# A minibinder on the helical face of an ArsR regulator

The target, an ArsR family transcriptional regulator from Lactobacillaceae, possibly a single domain: MNIKQSTDETAFKQRIFFALSEPGRYTIVRMLYHVGHEMGCNELNQHVEIDKSTMSYHLRTLREIGMITTRTQGRQKFVTLNTGKIESVFPGLLEKL

The starting design, a 78-residue minibinder: MKEIKKLLKKIKKLKKKIKNPKYRKMADLAFDAVDWVRRYEEGTEDYEKAYDLAIFMAKQMLKILKENEKEEKKEKKQ

Structure prediction before any mutation:
Amino acid sequence: MNIKQSTDETAFKQRIFFALSEPGRYTIVRMLYHVGHEMGCNELNQHVEIDKSTMSYHLRTLREIGMITTRTQGRQKFVTLNTGKIESVFPGLLEKL
Amino acid sequence: MKEIKKLLKKIKKLKKKIKNPKYRKMADLAFDAVDWVRRYEEGTEDYEKAYDLAIFMAKQMLKILKENEKEEKKEKKQ
Repeated sequence: MNIKQSTDETAFKQRIFFALSEPGRYTIVRMLYHVGHEMGCNELNQHVEIDKSTMSYHLRTLREIGMITTRTQGRQKFVTLNTGKIESVFPGLLEKL
Repeated sequence: MKEIKKLLKKIKKLKKKIKNPKYRKMADLAFDAVDWVRRYEEGTEDYEKAYDLAIFMAKQMLKILKENEKEEKKEKKQ
């Protein structure tokens, strides 16, 4: 019985559903996927028409859920989509972006 | 929109049987996804991608909700 592994995957799927049910977060995730590499937060904000405070909140939500990883270098913050993690738990999802 | 409406109807029926708040909230998210698909212009690539994602997510939601329902019934009988 693989209860622990099954519940962890289901919980992550539920968090992904939550993230993508909001248009702003969907747009952010879709942008990161199509770019295919790490983006600076300022660069991301220029491509997605969302005010900075809302963007920061969405990025925090996505990070806490586990869909993105952030890295700080000096005063700049960089964002990467956790493509491998999402694909391993939810095959086929990213291809719909 | 016919396929997504059918999927949402099935999700709505399952939601009525669910007592766990996590799964009830997850069921509600499917209806939100349909609303923002309407923001895209029909016939565009953006619309087609949003629609395909909404269908995929709704089907996955149904699978998870049905599995939860079966597990709840098994636990009650033990």

The site ran from target K13 and Q14, across the hydrophobic F17, F18 and L20, to P23 and Y26, with F90 through L97 alongside. The binder covered it with helices 2 and 3, and binder D46 formed a salt bridge with target R30.

Every structure and binding outcome here came from computation, and none was measured.

## Around target F17

We begin with Y23N, L29K and I64L. Binder Y23 had grazed target T10 and Q14, L29 had rested on target F17, F18 and S21, and I64 on target K13 and F17. This mutant was predicted to bind less tightly than the start, which remained the running best. No reliable pose emerged. Lysine may have been unwelcome beside the aromatic rings, though the changes were not separated.

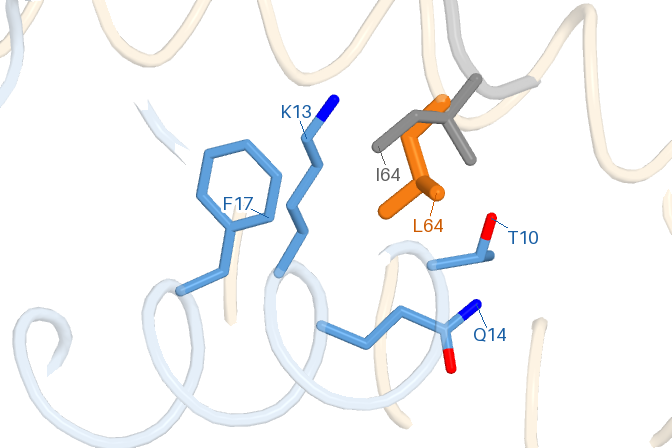
I64L near target T10, K13, Q14 and F17, with the old side chain gray, the new one orange and the target residues blue. The close-ups each come from a single predicted structure, whose polar contacts are dashed; the text counts only contacts that most of the models share.

Next came M26P, Y40V and Q60Y. Binder M26 had lain against target Q14 and F17, loop residue Y40 had brushed target Y26 and T27, and Q60 had met target F17 and F90. Predicted binding suffered badly, and the binder could not be placed with confidence. Proline, which interrupts a helix's backbone hydrogen bonds, was one plausible cause.

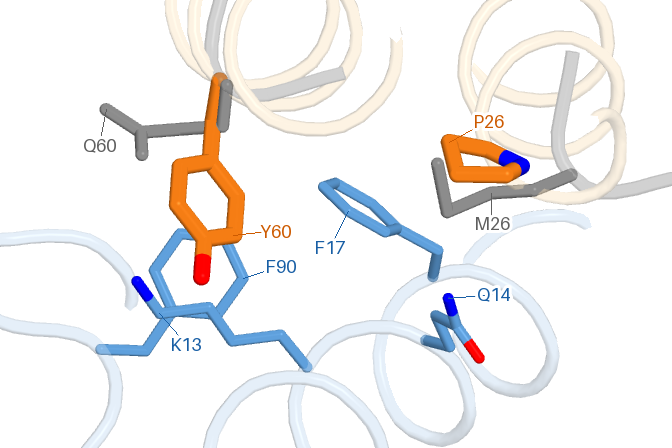
Q60Y and M26P, laid onto the earlier design's pose, near target K13, Q14, F17 and F90.

L53F, F56E and M57R all fell in helix 3. The leucine had touched target Y26, L93 and K96, the phenylalanine target F90, G92, L93 and K96, and the methionine target F17 and L20. With these in place, the modelled binder fell far short of the running best and had no dependable pose. Burying charges against hydrophobic residues was probably costly.

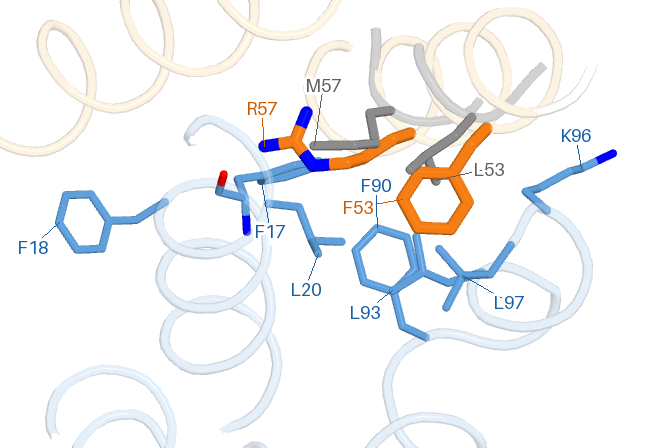
L53F and M57R, laid onto the earlier design's pose, near target F17, L20, L93 and K96.

## Beside target S21 and P23

W36Q replaced a helix 2 tryptophan that had hydrogen-bonded to the backbone of target S21 and leaned on target P23 and Y26. So changed, the binder was expected to bind more strongly, and it became the running best. The glutamine bonded to the backbone of target L20 and touched target S21 and Y26. A slimmer side chain may have fitted more easily.

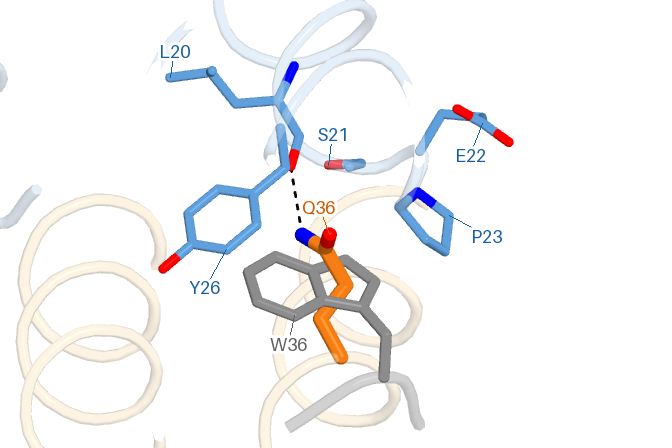
W36Q among target L20, S21, E22, P23 and Y26.

Q36I then exchanged that glutamine, with its bond to target L20, for a branched hydrocarbon. Our model estimated a large boost in binding, and the change was kept. The isoleucine lay against target S21, E22, P23 and Y26, while binder L53 reached target L20. Compact nonpolar packing apparently outweighed the hydrogen bond here.

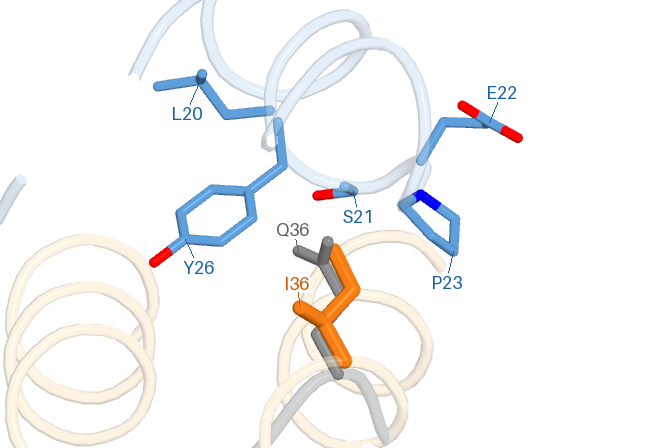
Q36I among target L20, S21, E22, P23 and Y26.

The next mutant combined I36W, at that same patch, with Q60H and M61A, where both old residues had touched target F17 and the glutamine also target F90. It was predicted to bind far less tightly than the running best, with no trustworthy pose. That agreed with tryptophan's earlier showing, although the other changes could have contributed.

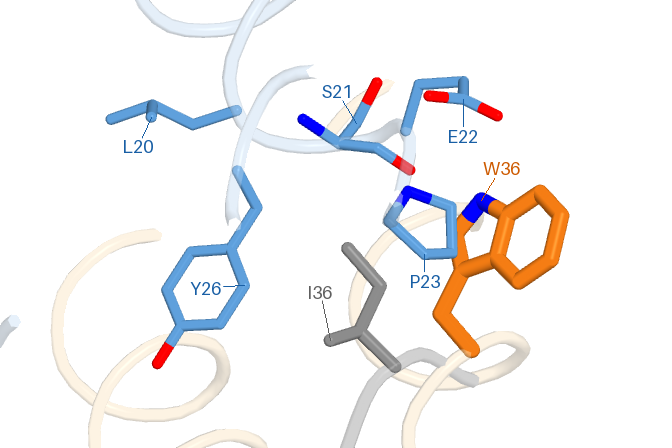
I36W among target L20, S21, E22, P23 and Y26.

## Along binder helix 2

Now consider K22D, Y23F and A33I. Binder K22 had rested on target Q14, Y23 had skimmed target T10 and Q14, and A33 had scarcely reached target S21. Predicted binding improved, and all three were carried forward. Binder F23 settled on target T10 and I33 on target S21, while D22 only brushed target Q14. Binder L29 lost a backbone hydrogen bond to target S21, and L53 left target L20. The added nonpolar packing may have repaid those losses.

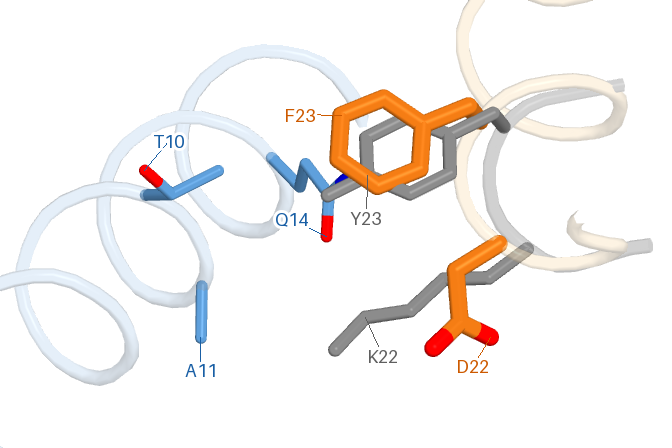
Y23F and K22D beside target T10, A11 and Q14.

L29N, I36Q and M61A followed. The leucine had covered target F17, F18 and S21, the isoleucine target S21, P23 and Y26, and the methionine target F17. With these in place, the modelled binder outperformed the running best and replaced it.

Binder N29 and A61 kept their predecessors' partners, and Q36 bonded to the backbone of target L20 and touched target P23. Target F17 traded binder Q60 and I64 for binder A30 and I33, and that isoleucine also reached target L20. Perhaps trimming position 61 let helix 2 settle closer. Glutamine had trailed isoleucine at position 36 when compared alone, so either its surroundings mattered or the other changes compensated.

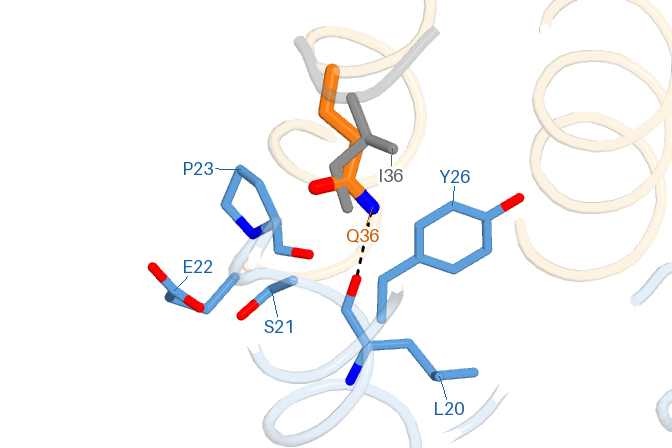
I36Q among target L20, S21, E22, P23 and Y26.

Then came D22A, F23Y and A61E, at positions that had grazed target Q14, touched target T10 and touched target F17, respectively. This binder was expected to bind less strongly and was set aside. The tyrosine only skimmed target T10 and Q14, the glutamate lay against target F17, and binder I64 lost target K13. A carboxylate against that ring was a likely liability.

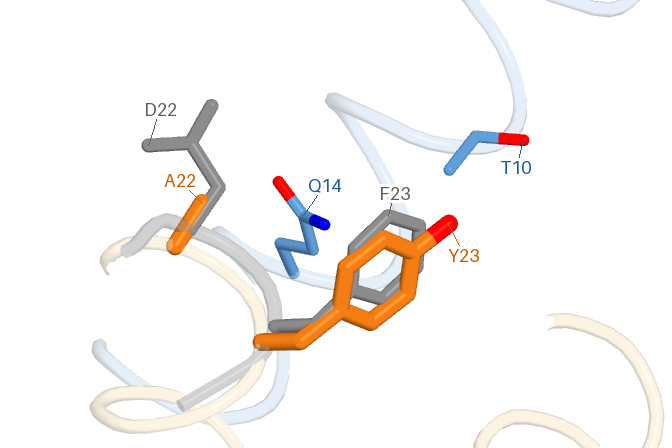
F23Y and D22A beside target T10 and Q14.

## Helix 3 and the rim of the site

E45D shortened a helix 3 residue that had no lasting contact with the target. Our model estimated little or no change in binding, so the running best stood. The aspartate just brushed target R30, and keeping the same charge at the rim presumably altered little.

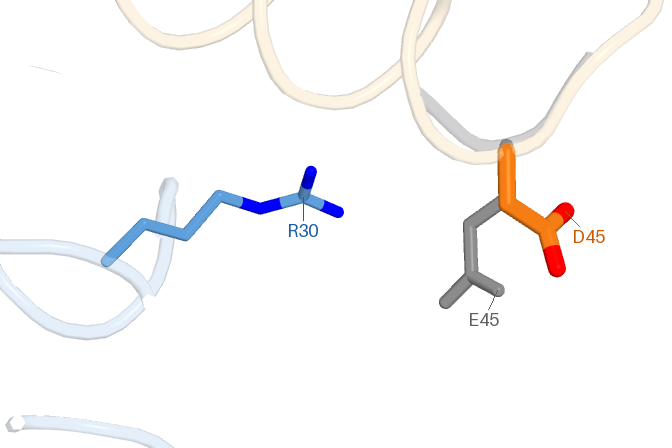
E45D near target R30.

K25R, I33V and F56I came together. Binder K25 had lacked a steady partner, I33 had touched target F17, L20 and S21, and F56 had spanned target F90 through L93 as well as K96. The mutant was predicted to bind far less tightly than the running best. The valine retained only target S21, and the new isoleucine only target F90 and K96. Binder Q60 regained target F17, but binder K49 lost a hydrogen bond to the backbone of target E95, and binder I64 left target F90. The smaller side chains probably left both patches underfilled.

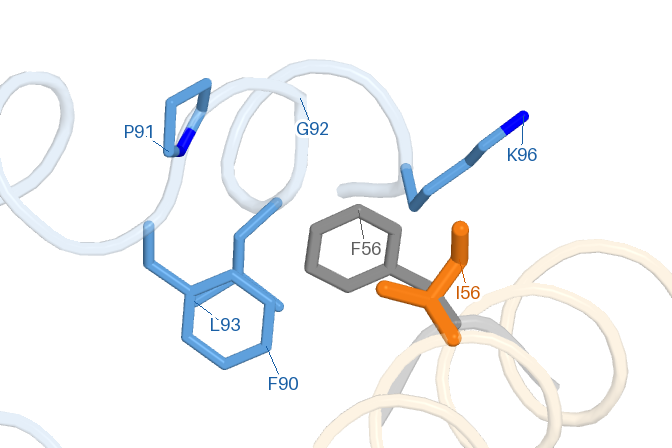
F56I against target F90, P91, G92, L93 and K96.

Another mutant carried F23Y, A30G and D52Q. The phenylalanine had rested on target T10, the alanine on target F17, and the aspartate had grazed target K96. Predicted binding was essentially unaffected, and none was kept. The tyrosine held target T10 this time, the glycine hardly reached target F17, and the glutamine still grazed target K96. These differences were evidently minor, or cancelled out.

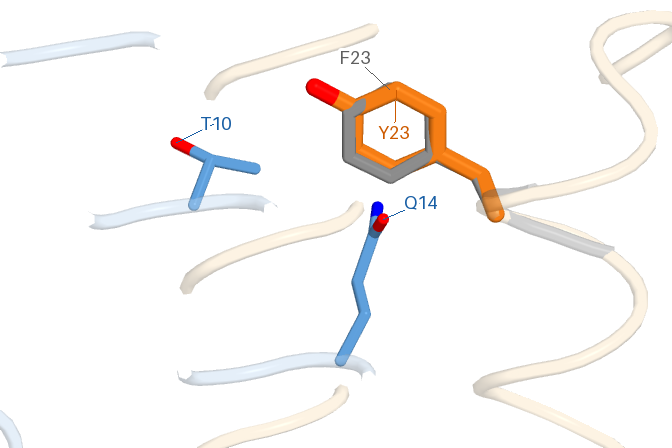
F23Y beside target T10 and Q14.

F23M, on its own, removed the ring that had met target T10. With it in place, the modelled binder roughly matched the running best, which stayed. The methionine only brushed target T10 and Q14, and binder K49 lost its bond to target E95, suggesting that neither the ring nor that bond was essential.

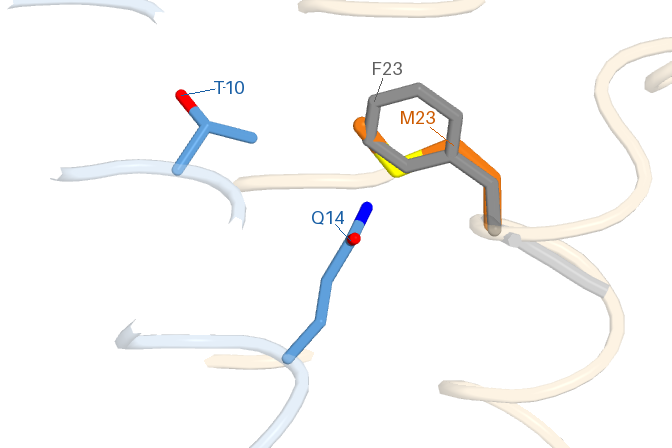
F23M beside target T10 and Q14.

## The side chains facing target F17 and F18

M26L changed a helix 2 residue that had lain on target Q14 and F17. The binder was expected to bind about as strongly, and methionine was retained. Leucine kept both partners, so a hydrophobic side chain of similar size seemed sufficient.

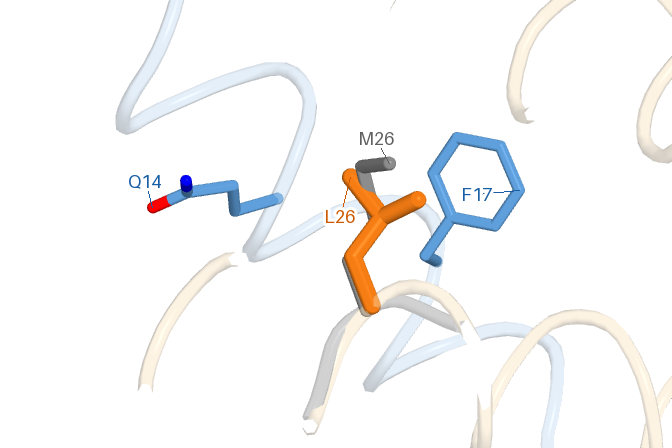
M26L against target Q14 and F17.

M57N changed a helix 3 methionine that had touched target F17 and L93. Our model estimated that it greatly diminished binding, and no convincing pose remained. Here the loss belonged to a single change. A short polar amide probably could neither fill the hydrophobic space nor satisfy its hydrogen bonds there, a reading consistent with the earlier mutant containing M57R.

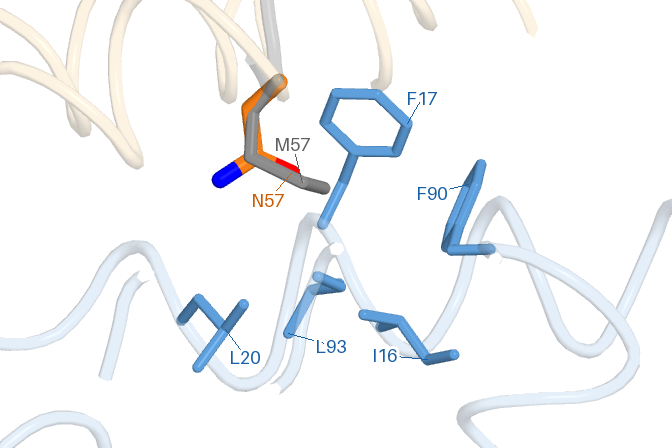
M57N, laid onto the earlier design's pose, among target I16, F17, L20, F90 and L93.

F23L, N29Y and A61H altered the residues resting, in turn, on target T10, on target F17, F18 and S21, and on target F17. The mutant was predicted to bind less tightly than the running best. The leucine found no steady contact, while the tyrosine and histidine kept the old partners. Binder D22 closed on target Q14, but binder F56 lost target P91 and binder I64 lost target K13. Extra bulk around target F17 may have nudged helix 3 away.

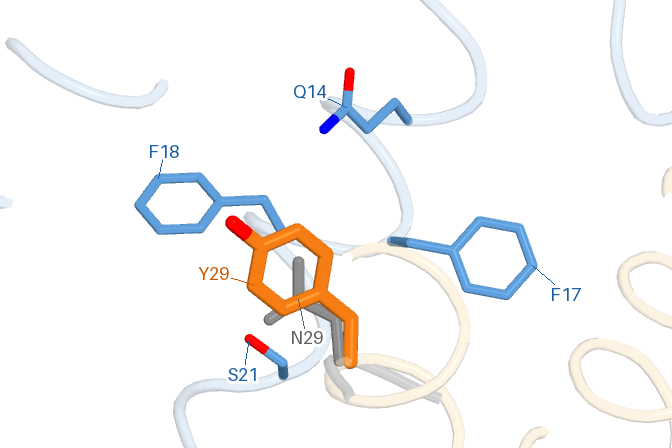
N29Y against target Q14, F17, F18 and S21.

In the K25R, N29Q and Q60Y mutant, the old lysine had lacked a steady partner, the asparagine had touched target F17, F18 and S21, and the glutamine target F90. Predicted binding suffered, and the running best stood. Yet binder Q29 added a hydrogen bond to the backbone of target F18, and binder Y60 bonded to target K13 while touching target F17 and F90. Meanwhile binder L53, F56 and I64 lost target L93, P91 and K13, respectively. The new bonds may not have repaid the disturbed packing along helix 3.

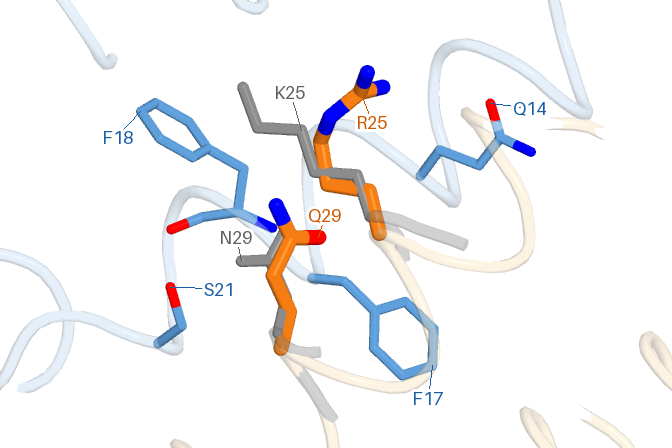
N29Q and K25R near target Q14, F17, F18 and S21.

## The interface as a whole

The best design overall carried K22D, Y23F, L29N, A33I, W36Q and M61A. It was predicted to bind far better than the start, with a confidently modelled interface.

Its sequence: MKEIKKLLKKIKKLKKKIKNPDFRKMADNAFDIVDQVRRYEEGTEDYEKAYDLAIFMAKQALKILKENEKEEKKEKKQ

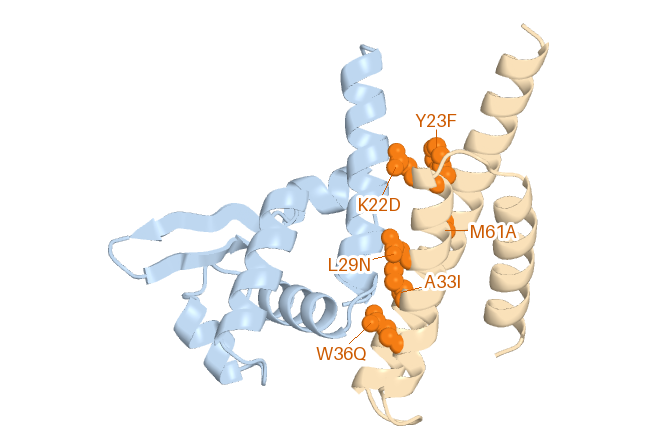
The whole final complex, with the target pale blue, the binder pale orange and the side chains that differ from the start as orange spheres.

So what did this target want? The predictions favored a well-fitted hydrophobic surface around target F17 and L93. Binder M57 had the clearest individual support. Binder I33 and an aromatic F56 were supported jointly, and binder L53 covered target Y26, L93 and K96. Position 26 accepted methionine or leucine, while rim positions 23 and 45 tolerated modest changes.

At binder position 36, the predictions favored isoleucine, or a glutamine reaching the target backbone, over tryptophan. The best combination paired that glutamine with asparagine at 29 and alanine at 61. They argued against a polar residue at 57 and, on the weaker evidence of combined changes, against proline in helix 2, smaller side chains at 33 and 56, and charge or large rings at 29, 60 and 61. Throughout, close fit appeared to matter more than extra hydrogen bonds.